The starting design is a 67-residue minibinder set against an MBL fold metallo-hydrolase from Actinomycetes, possibly a single domain of the enzyme.

Target sequence: MSSTPGPPRDIGPFRITAVPAVDGLGNPQLNWVVDAEGQRVFHGGDTMFHGYWWLIARRFSPFDAALLPANGAVVEAPHLQPPSPLPAALDPRQAAAAAEILDARYAVPIHYEPKQPDKIAGYVEVHDPEDVLRTYAGRRAHMLTVGKWLDLTS

Starting binder: GPDDDDLEFTLIPETSDGRVRIQRADPEILAAAIASARAPDPDFDYALVFDADDGILLIGPHRRRPR

Predicted structure:
Amino acid sequence: MSSTPGPPRDIGPFRITAVPAVDGLGNPQLNWVVDAEGQRVFHGGDTMFHGYWWLIARRFSPFDAALLPANGAVVEAPHLQPPSPLPAALDPRQAAAAAEILDARYAVPIHYEPKQPDKIAGYVEVHDPEDVLRTYAGRRAHMLTVGKWLDLTS
Amino acid sequence: GPDDDDLEFTLIPETSDGRVRIQRADPEILAAAIASARAPDPDFDYALVFDADDGILLIGPHRRRPR
Repeated sequence: MSSTPGPPRDIGPFRITAVPAVDGLGNPQLNWVVDAEGQRVFHGGDTMFHGYWWLIARRFSPFDAALLPANGAVVEAPHLQPPSPLPAALDPRQAAAAAEILDARYAVPIHYEPKQPDKIAGYVEVHDPEDVLRTYAGRRAHMLTVGKWLDLTS
Repeated sequence: GPDDDDLEFTLIPETSDGRVRIQRADPEILAAAIASARAPDPDFDYALVFDADDGILLIGPHRRRPR
């Protein structure tokens, strides 16, 4: 297990580097740094909040955008006993904190329900994740609208 | 590496005009584009399927073939 970035790989015009992440449900996880034409984007997958942000930032900051989970899901499952009351993936306040540490121009929430969360036994997401992200990330917060571009090129 | 066996980045046809952009795609359009995707080719412009679950594309610079 390494806390260091993996070797970069090229796919078309993109250079992709794996970085450490923590899955709140116990599965192995990686996050991703993608470079294209001098722009840099972070993909946070389903990560929970962890201690690697400063190491990632030291190597790769600043980012033009960070895609970060914002569901803050609290999960009960048979293999997660006793259950934790803490988020298994970033909530929007944690996403704002991660984006600030990464020095990301845009904090883009992913993997969340913008409306009322479902009533599912053993799975609870935060309410109002977009409003919370906007509160804590301020001008960094950017919610993607279907079909509309977020242009990273200055 | 062995830590990223389940991670898939798929290229789909797209034109970037030299700009780097992020877009949330219409799900039906994205699904059709993924179904028609093919191996990377330096003569084609592509976008990276950056998050298949949320339909997010990273649209990067394209290569132009010299004439």

The binder's second strand pairs with the target's backbone at Gly147, Leu150 and Leu152. Its other strands cover a largely hydrophobic target face that includes Phe14, Trp32, Val34, Val41 and Leu67, while binder Asp51 reaches target His43 and His111. All structures and binding outcomes here are computed, not measured.

## Design 1: p.Gly60Pro

Binder Gly60, in a loop, only grazes target Phe14. The p.Gly60Pro change is predicted to be unfavorable for binding. Proline finds no lasting contact, the binder shifts, and its Phe50 loses contacts with target Val41, His43 and Leu67. The loop may need glycine's flexibility.

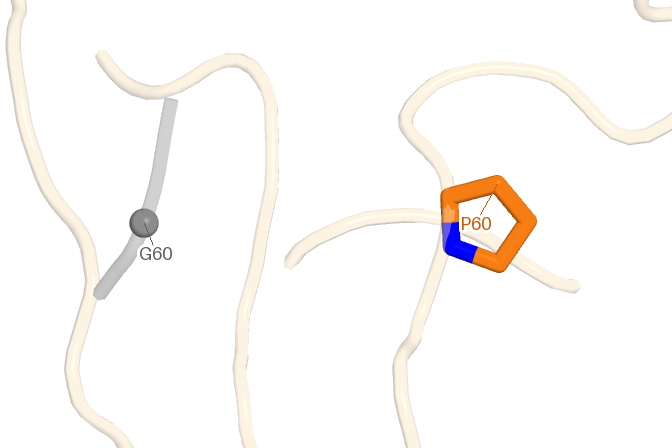
The p.Gly60Pro site, with the old binder overlaid on the new pose, old residue gray and new orange; target residues, blue in close-ups, are too distant to appear. These views use one predicted model apiece and draw its polar contacts as dashes; the text counts only contacts that most of the models share.

## Design 2: p.Asp54Gly

Binder Asp54, in the fourth strand, touches target Ile110 and hydrogen bonds to the His111 backbone. With p.Asp54Gly, predicted binding comes out much stronger, and this becomes the running best. Gly54 makes a backbone hydrogen bond to target Trp32, and the binder resettles, its Glu8 bonding to target His111 and its Thr10 to target His43. Removing the aspartate probably permits this new seating.

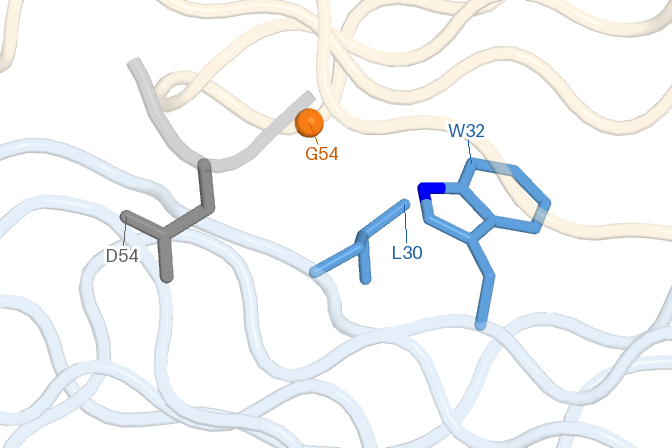
The p.Asp54Gly site near target Leu30 and Trp32, with the old binder overlaid on the new pose.

## Design 3: p.Ala52Pro

Binder loop residue Ala52 shares a backbone hydrogen bond with target Asp46 and touches His111. The modelled complex bearing p.Ala52Pro is likely no different in strength from the running best. Proline only brushes Asp46, and binder Gly54 loses its bond to target Trp32, suggesting that neither bond is essential.

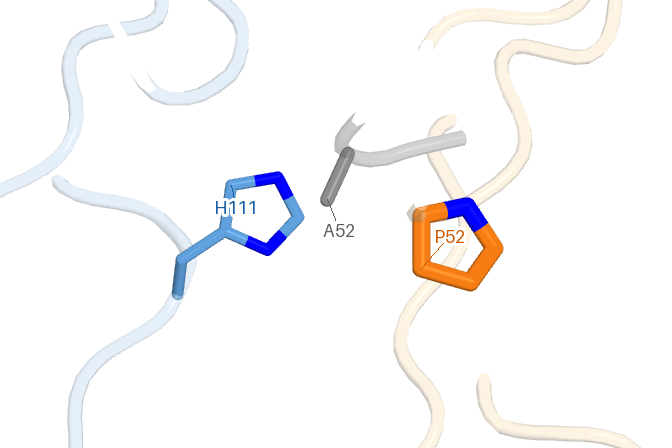
The p.Ala52Pro site beside target His111.

## Design 4: p.Ile12Val

Binder Ile12, in the first strand, rests against target Val41. The p.Ile12Val change seems to hurt predicted binding. Valine merely skims target Phe14; one carbon shorter, it probably cannot reach as far into the hydrophobic face.

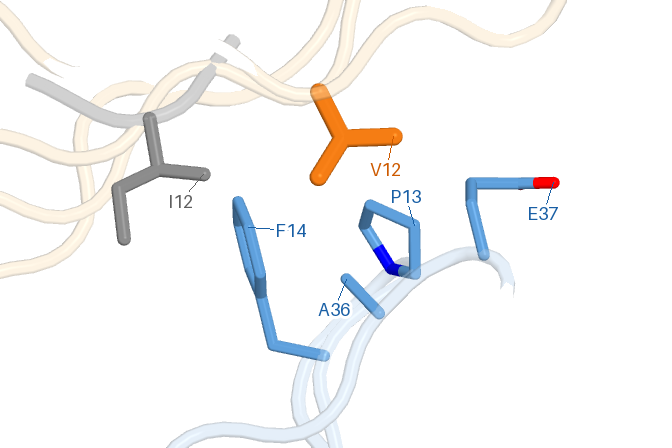
The p.Ile12Val site near target Pro13, Phe14, Ala36 and Glu37, with the old binder overlaid on the new pose.

## Design 5: p.Gln23Ile

Binder Gln23, in the second strand, lies against target Trp149 and hydrogen bonds to the Gly147 backbone. The p.Gln23Ile change is predicted to be strongly unfavorable. Isoleucine touches both residues but cannot make that bond. Its branched, nonpolar side chain may sit poorly beside the target's polar backbone.

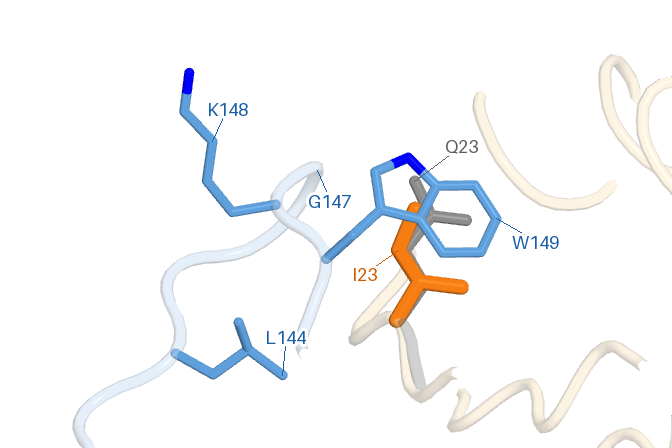
The p.Gln23Ile site with target Leu144, Gly147, Lys148 and Trp149.

## Design 6: p.Gly18Ala

Binder Gly18, in the second strand, has only glancing contact with target Glu37 and Thr153. With p.Gly18Ala, computed binding comes out far weaker than for the running best. The binder cannot be placed reliably, so contacts offer no explanation. Perhaps this position needs a backbone shape that glycine adopts more easily.

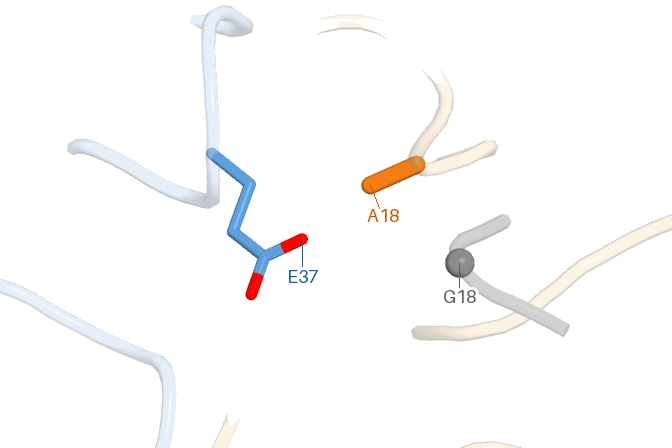
The p.Gly18Ala site beside target Glu37.

## Design 7: p.Glu8Gln/p.Ile22Val/p.Leu48Phe/p.Gly54Ser

Binder Glu8 and Gly54 hydrogen bond to target His111 and Trp32, respectively. Binder Ile22 nestles among target Val41, Leu67, Leu150 and Leu152, and binder Leu48 covers target Phe14, Ile16 and Val34. The modelled complex bearing all four changes is likely much looser than with the running best. The binder shifts, both hydrogen bonds go, Val22 loses target Val41, and Phe48 moves toward target Ile11 and Trp32. No single change can be blamed.

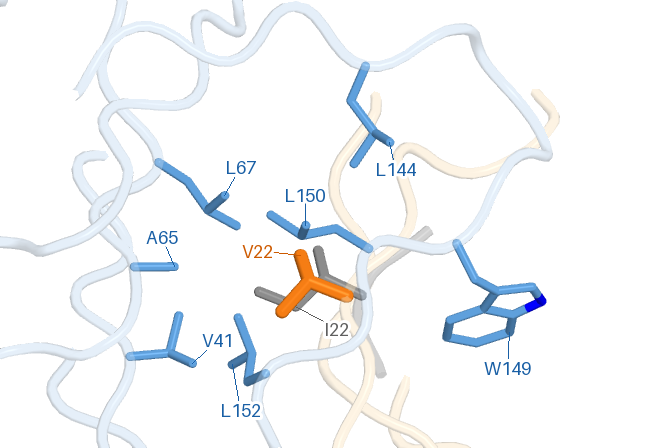
The p.Ile22Val site among target Val41, Leu67, Leu150 and Leu152.

## Design 8: p.Glu8Phe

Binder Glu8 reaches from a loop to hydrogen bond with the backbone of target His111. The p.Glu8Phe change seems to hurt in the prediction. The ring settles on target Ile110, and binder Thr10 loses its hold on target His43. Hydrophobic contact apparently cannot replace these polar links.

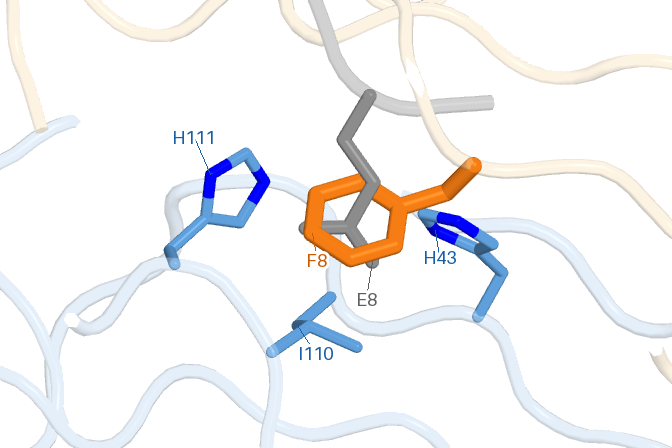
The p.Glu8Phe site near target His43, Ile110 and His111, with the old binder overlaid on the new pose.

## Design 9: p.Arg24Trp

Binder Arg24, in the second strand, lies along target Ile110, Leu144 and Val146, bonding to the backbones of Leu144 and Gly147. The p.Arg24Trp change is predicted to be very unfavorable. Tryptophan adds contact with target Tyr112 but drops the Leu144 bond, and binder Thr10 loses its bond to target His43. The rigid, bulky ring may disturb the neighboring interface.

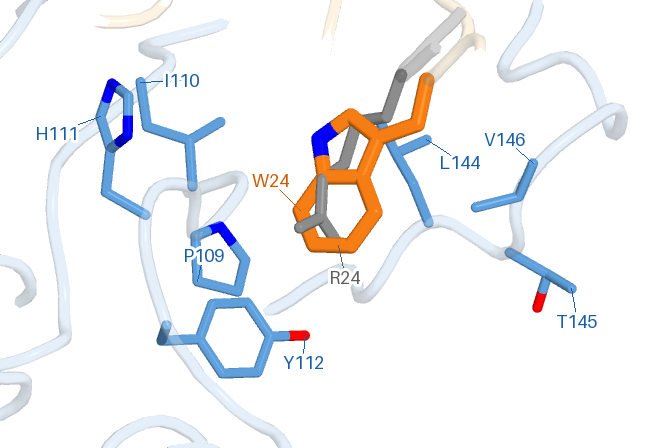
The p.Arg24Trp site with target Ile110, Tyr112, Leu144 and Val146.

## Design 10: p.Arg24Ala/p.Asp51Asn/p.Asp53Asn/p.Leu58His

Alongside binder Arg24, this alters Asp51 and Asp53, which graze target His43 and Gln29, and binder Leu58, which covers target Ile11 and Phe14. With these changes, predicted binding comes out far weaker than for the running best. Ala24 loses target Ile110 and Val146, His58 disengages, and binder Thr10 leaves target His43, although Asn53 bonds to target His111. Lost packing is a plausible cause, but the effects cannot be separated.

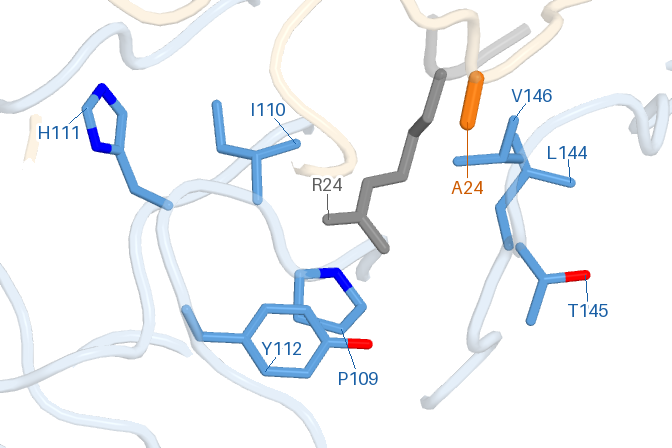
The p.Arg24Ala site with target Ile110, Leu144 and Val146.

## Design 11: p.Pro13Ala

Binder Pro13, in the first strand, leans on target Trp149. The modelled complex bearing p.Pro13Ala is likely tighter, and it becomes the running best. Alanine keeps that contact, binder Leu11 joins it, and binder Ile12 gains target Val34 and Leu67. Proline lacks a backbone NH and distorts strands, so replacing it probably lets its neighbors settle closer.

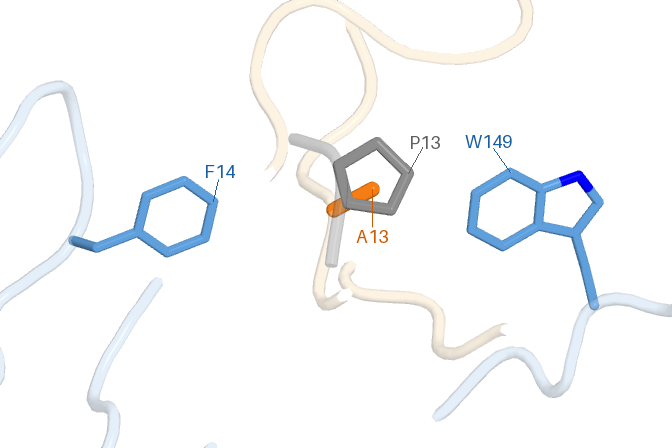
The p.Pro13Ala site with target Phe14 and Trp149.

## Design 12: p.Arg64Lys

Binder Arg64 sits in a loop with no persistent target contact. The p.Arg64Lys change seems to do nothing to predicted binding. Lysine keeps the charge and likewise stays free, which probably explains the indifference.

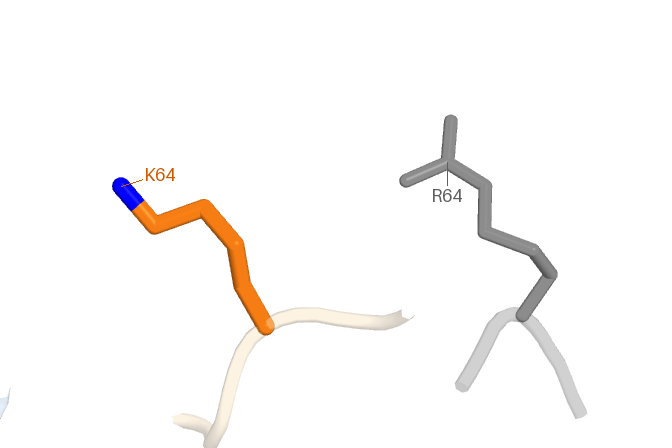
The p.Arg64Lys site, with the old binder overlaid on the new pose and no target residue near enough to draw.

## Design 13: p.Glu8Asn/p.Glu14Ala/p.Arg21Val/p.Phe50Ala

On the binder, Glu8 bonds to target His111, Glu14 sits near the like charge of target Glu37, Arg21 touches target Trp149, and Phe50 covers target Trp32, Val34 and His43. Together the changes are predicted to be strongly unfavorable. Ala14 and Val21 still touch the target, but Asn8 lets go and Ala50 retains only His43. Those losses may outweigh any relief of charge repulsion, though no change is isolated.

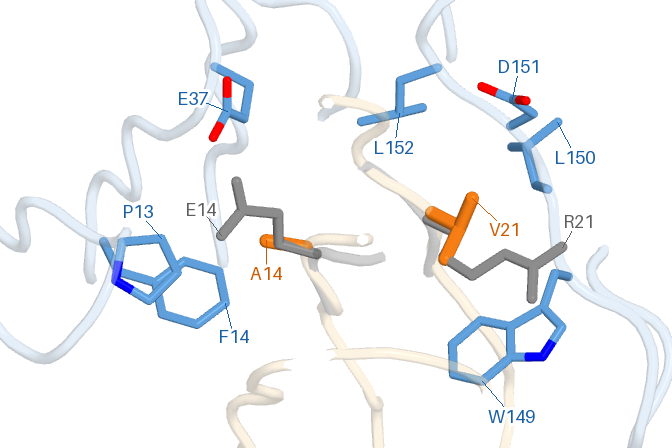
The p.Glu14Ala/p.Arg21Val sites with target Pro13, Phe14, Glu37, Trp149 and Asp151.

## Design 14: p.Phe9Tyr

Binder Phe9, in the first strand, has no stable target contact in the running best. With p.Phe9Tyr, computed binding comes out about equal. Tyrosine also stays unengaged, so its hydroxyl presumably has nothing to add.

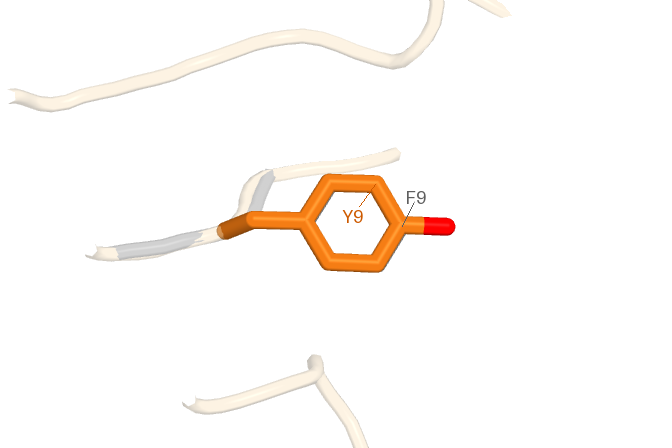
The p.Phe9Tyr site, with no target residue near enough to draw.

## Design 15: p.Thr10Asn

Binder Thr10, in the first strand, hydrogen bonds to target His43 and touches Leu67. The modelled complex bearing p.Thr10Asn is likely no tighter or looser than with the running best. Asparagine keeps both interactions and adds target Ile110. Either small polar side chain appears able to partner the histidine.

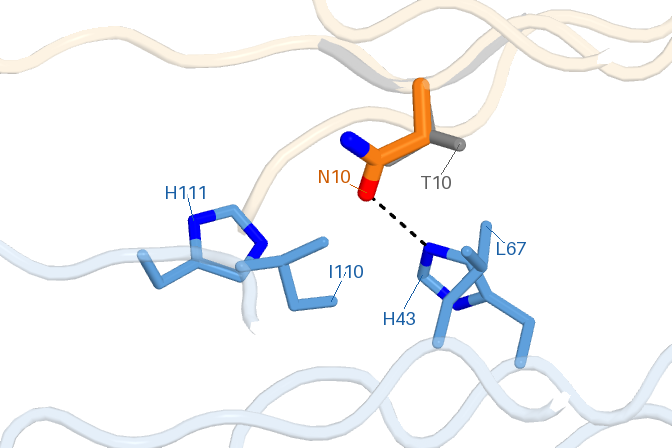
The p.Thr10Asn site with target His43, Leu67, Ile110 and His111.

## Design 16: p.Glu14Arg/p.Arg19Met/p.Ala52Pro/p.Arg64Lys

Binder Glu14 touches target Pro13 and Glu37, and binder Arg19 forms a salt bridge with target Asp151. Binder Ala52 and Arg64 make little or no contact. The combination seems to help predicted binding, and all four changes enter the running best. Arg14 forms a salt bridge with target Glu37 and reaches Phe14, while Met19 simply rests on target Asp151. The two loop changes were neutral alone, so turning repulsion into attraction at position 14 is the likeliest explanation, though Met19 may contribute.

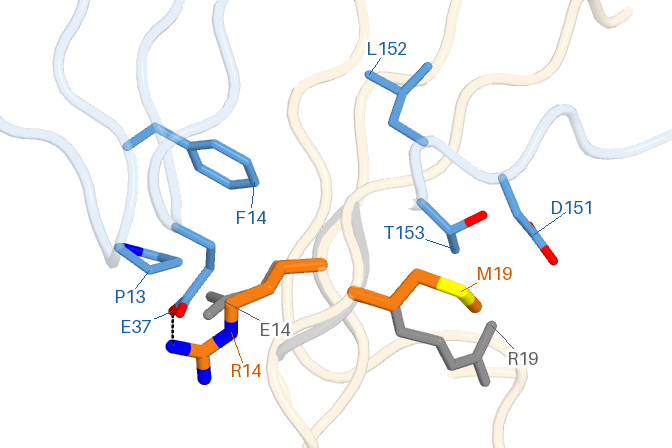
The p.Glu14Arg/p.Arg19Met sites with target Pro13, Phe14, Glu37 and Asp151.

## Design 17: p.Arg24Gln

Binder Arg24 now spans target Ile110, Tyr112, Leu144 and Val146. The p.Arg24Gln change is predicted to be neutral. Glutamine keeps Ile110, Leu144 and the backbone pairing with target Gly147. The hydrogen bond to Leu144 disappears, as does binder Gln23's bond to Gly147, so neither seems essential. A flexible side chain with enough reach may suffice at position 24.

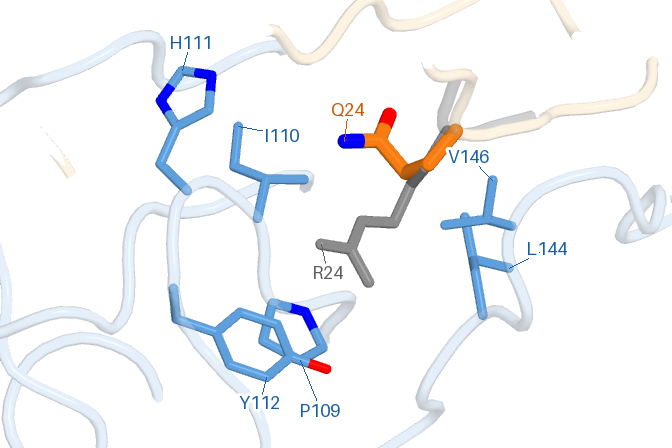
The p.Arg24Gln site with target Ile110, Tyr112, Leu144 and Val146.

## Design 18: p.Leu58Gly

Binder Leu58, in the fourth strand, covers target Ile11 and Phe14. With p.Leu58Gly, predicted binding comes out about equal to the running best. Glycine loses these contacts, but binder Tyr46 picks up target Ile11 and Gly12, which may compensate.

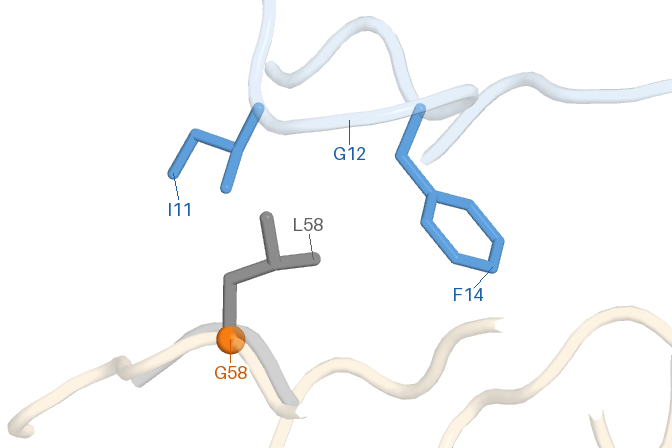
The p.Leu58Gly site with target Ile11, Gly12 and Phe14.

## The best design and what the target wants

Design 16 is the best overall, predicted to bind far better than the start and with a confidently modelled interface. It carries p.Pro13Ala/p.Glu14Arg/p.Arg19Met/p.Ala52Pro/p.Asp54Gly/p.Arg64Lys.

Final binder: GPDDDDLEFTLIARTSDGMVRIQRADPEILAAAIASARAPDPDFDYALVFDPDGGILLIGPHRKRPR

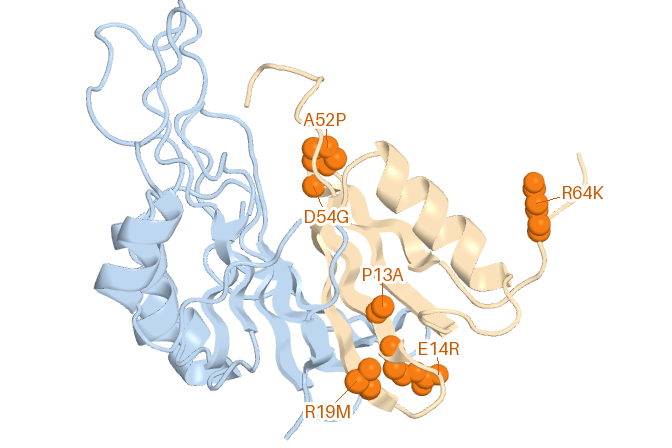
The final complex, with the target pale blue, the binder pale orange and side chains that differ from the start as orange spheres.

The predictions favor a binder whose Val20, Ile22 and Arg24 pair backbones with target Leu152, Leu150 and Gly147. Beside that strand, they favor substantial hydrophobic side chains, binder Ile12, Ile22, Leu48 and Phe50, over target Phe14, Trp32, Val34, Val41 and Leu67. Of those four binder positions, only 12 is tested alone.

At the polar margins, they favor binder Glu8 against target His111, threonine or asparagine at binder position 10 against target His43, glutamine at binder position 23, and arginine or glutamine at 24. A positive charge at binder position 14 probably suits target Glu37. The binder's backbone seems to matter too, with glycine favored at 18, 54 and 60, and alanine over proline at 13.

The changes tried at binder positions 9, 52 and 64 are tolerated, as is glycine at 58. The predictions argue against shortening Ile12, putting aromatic rings at 8 or 24, or placing isoleucine at 23, alanine at 18 or proline at 60.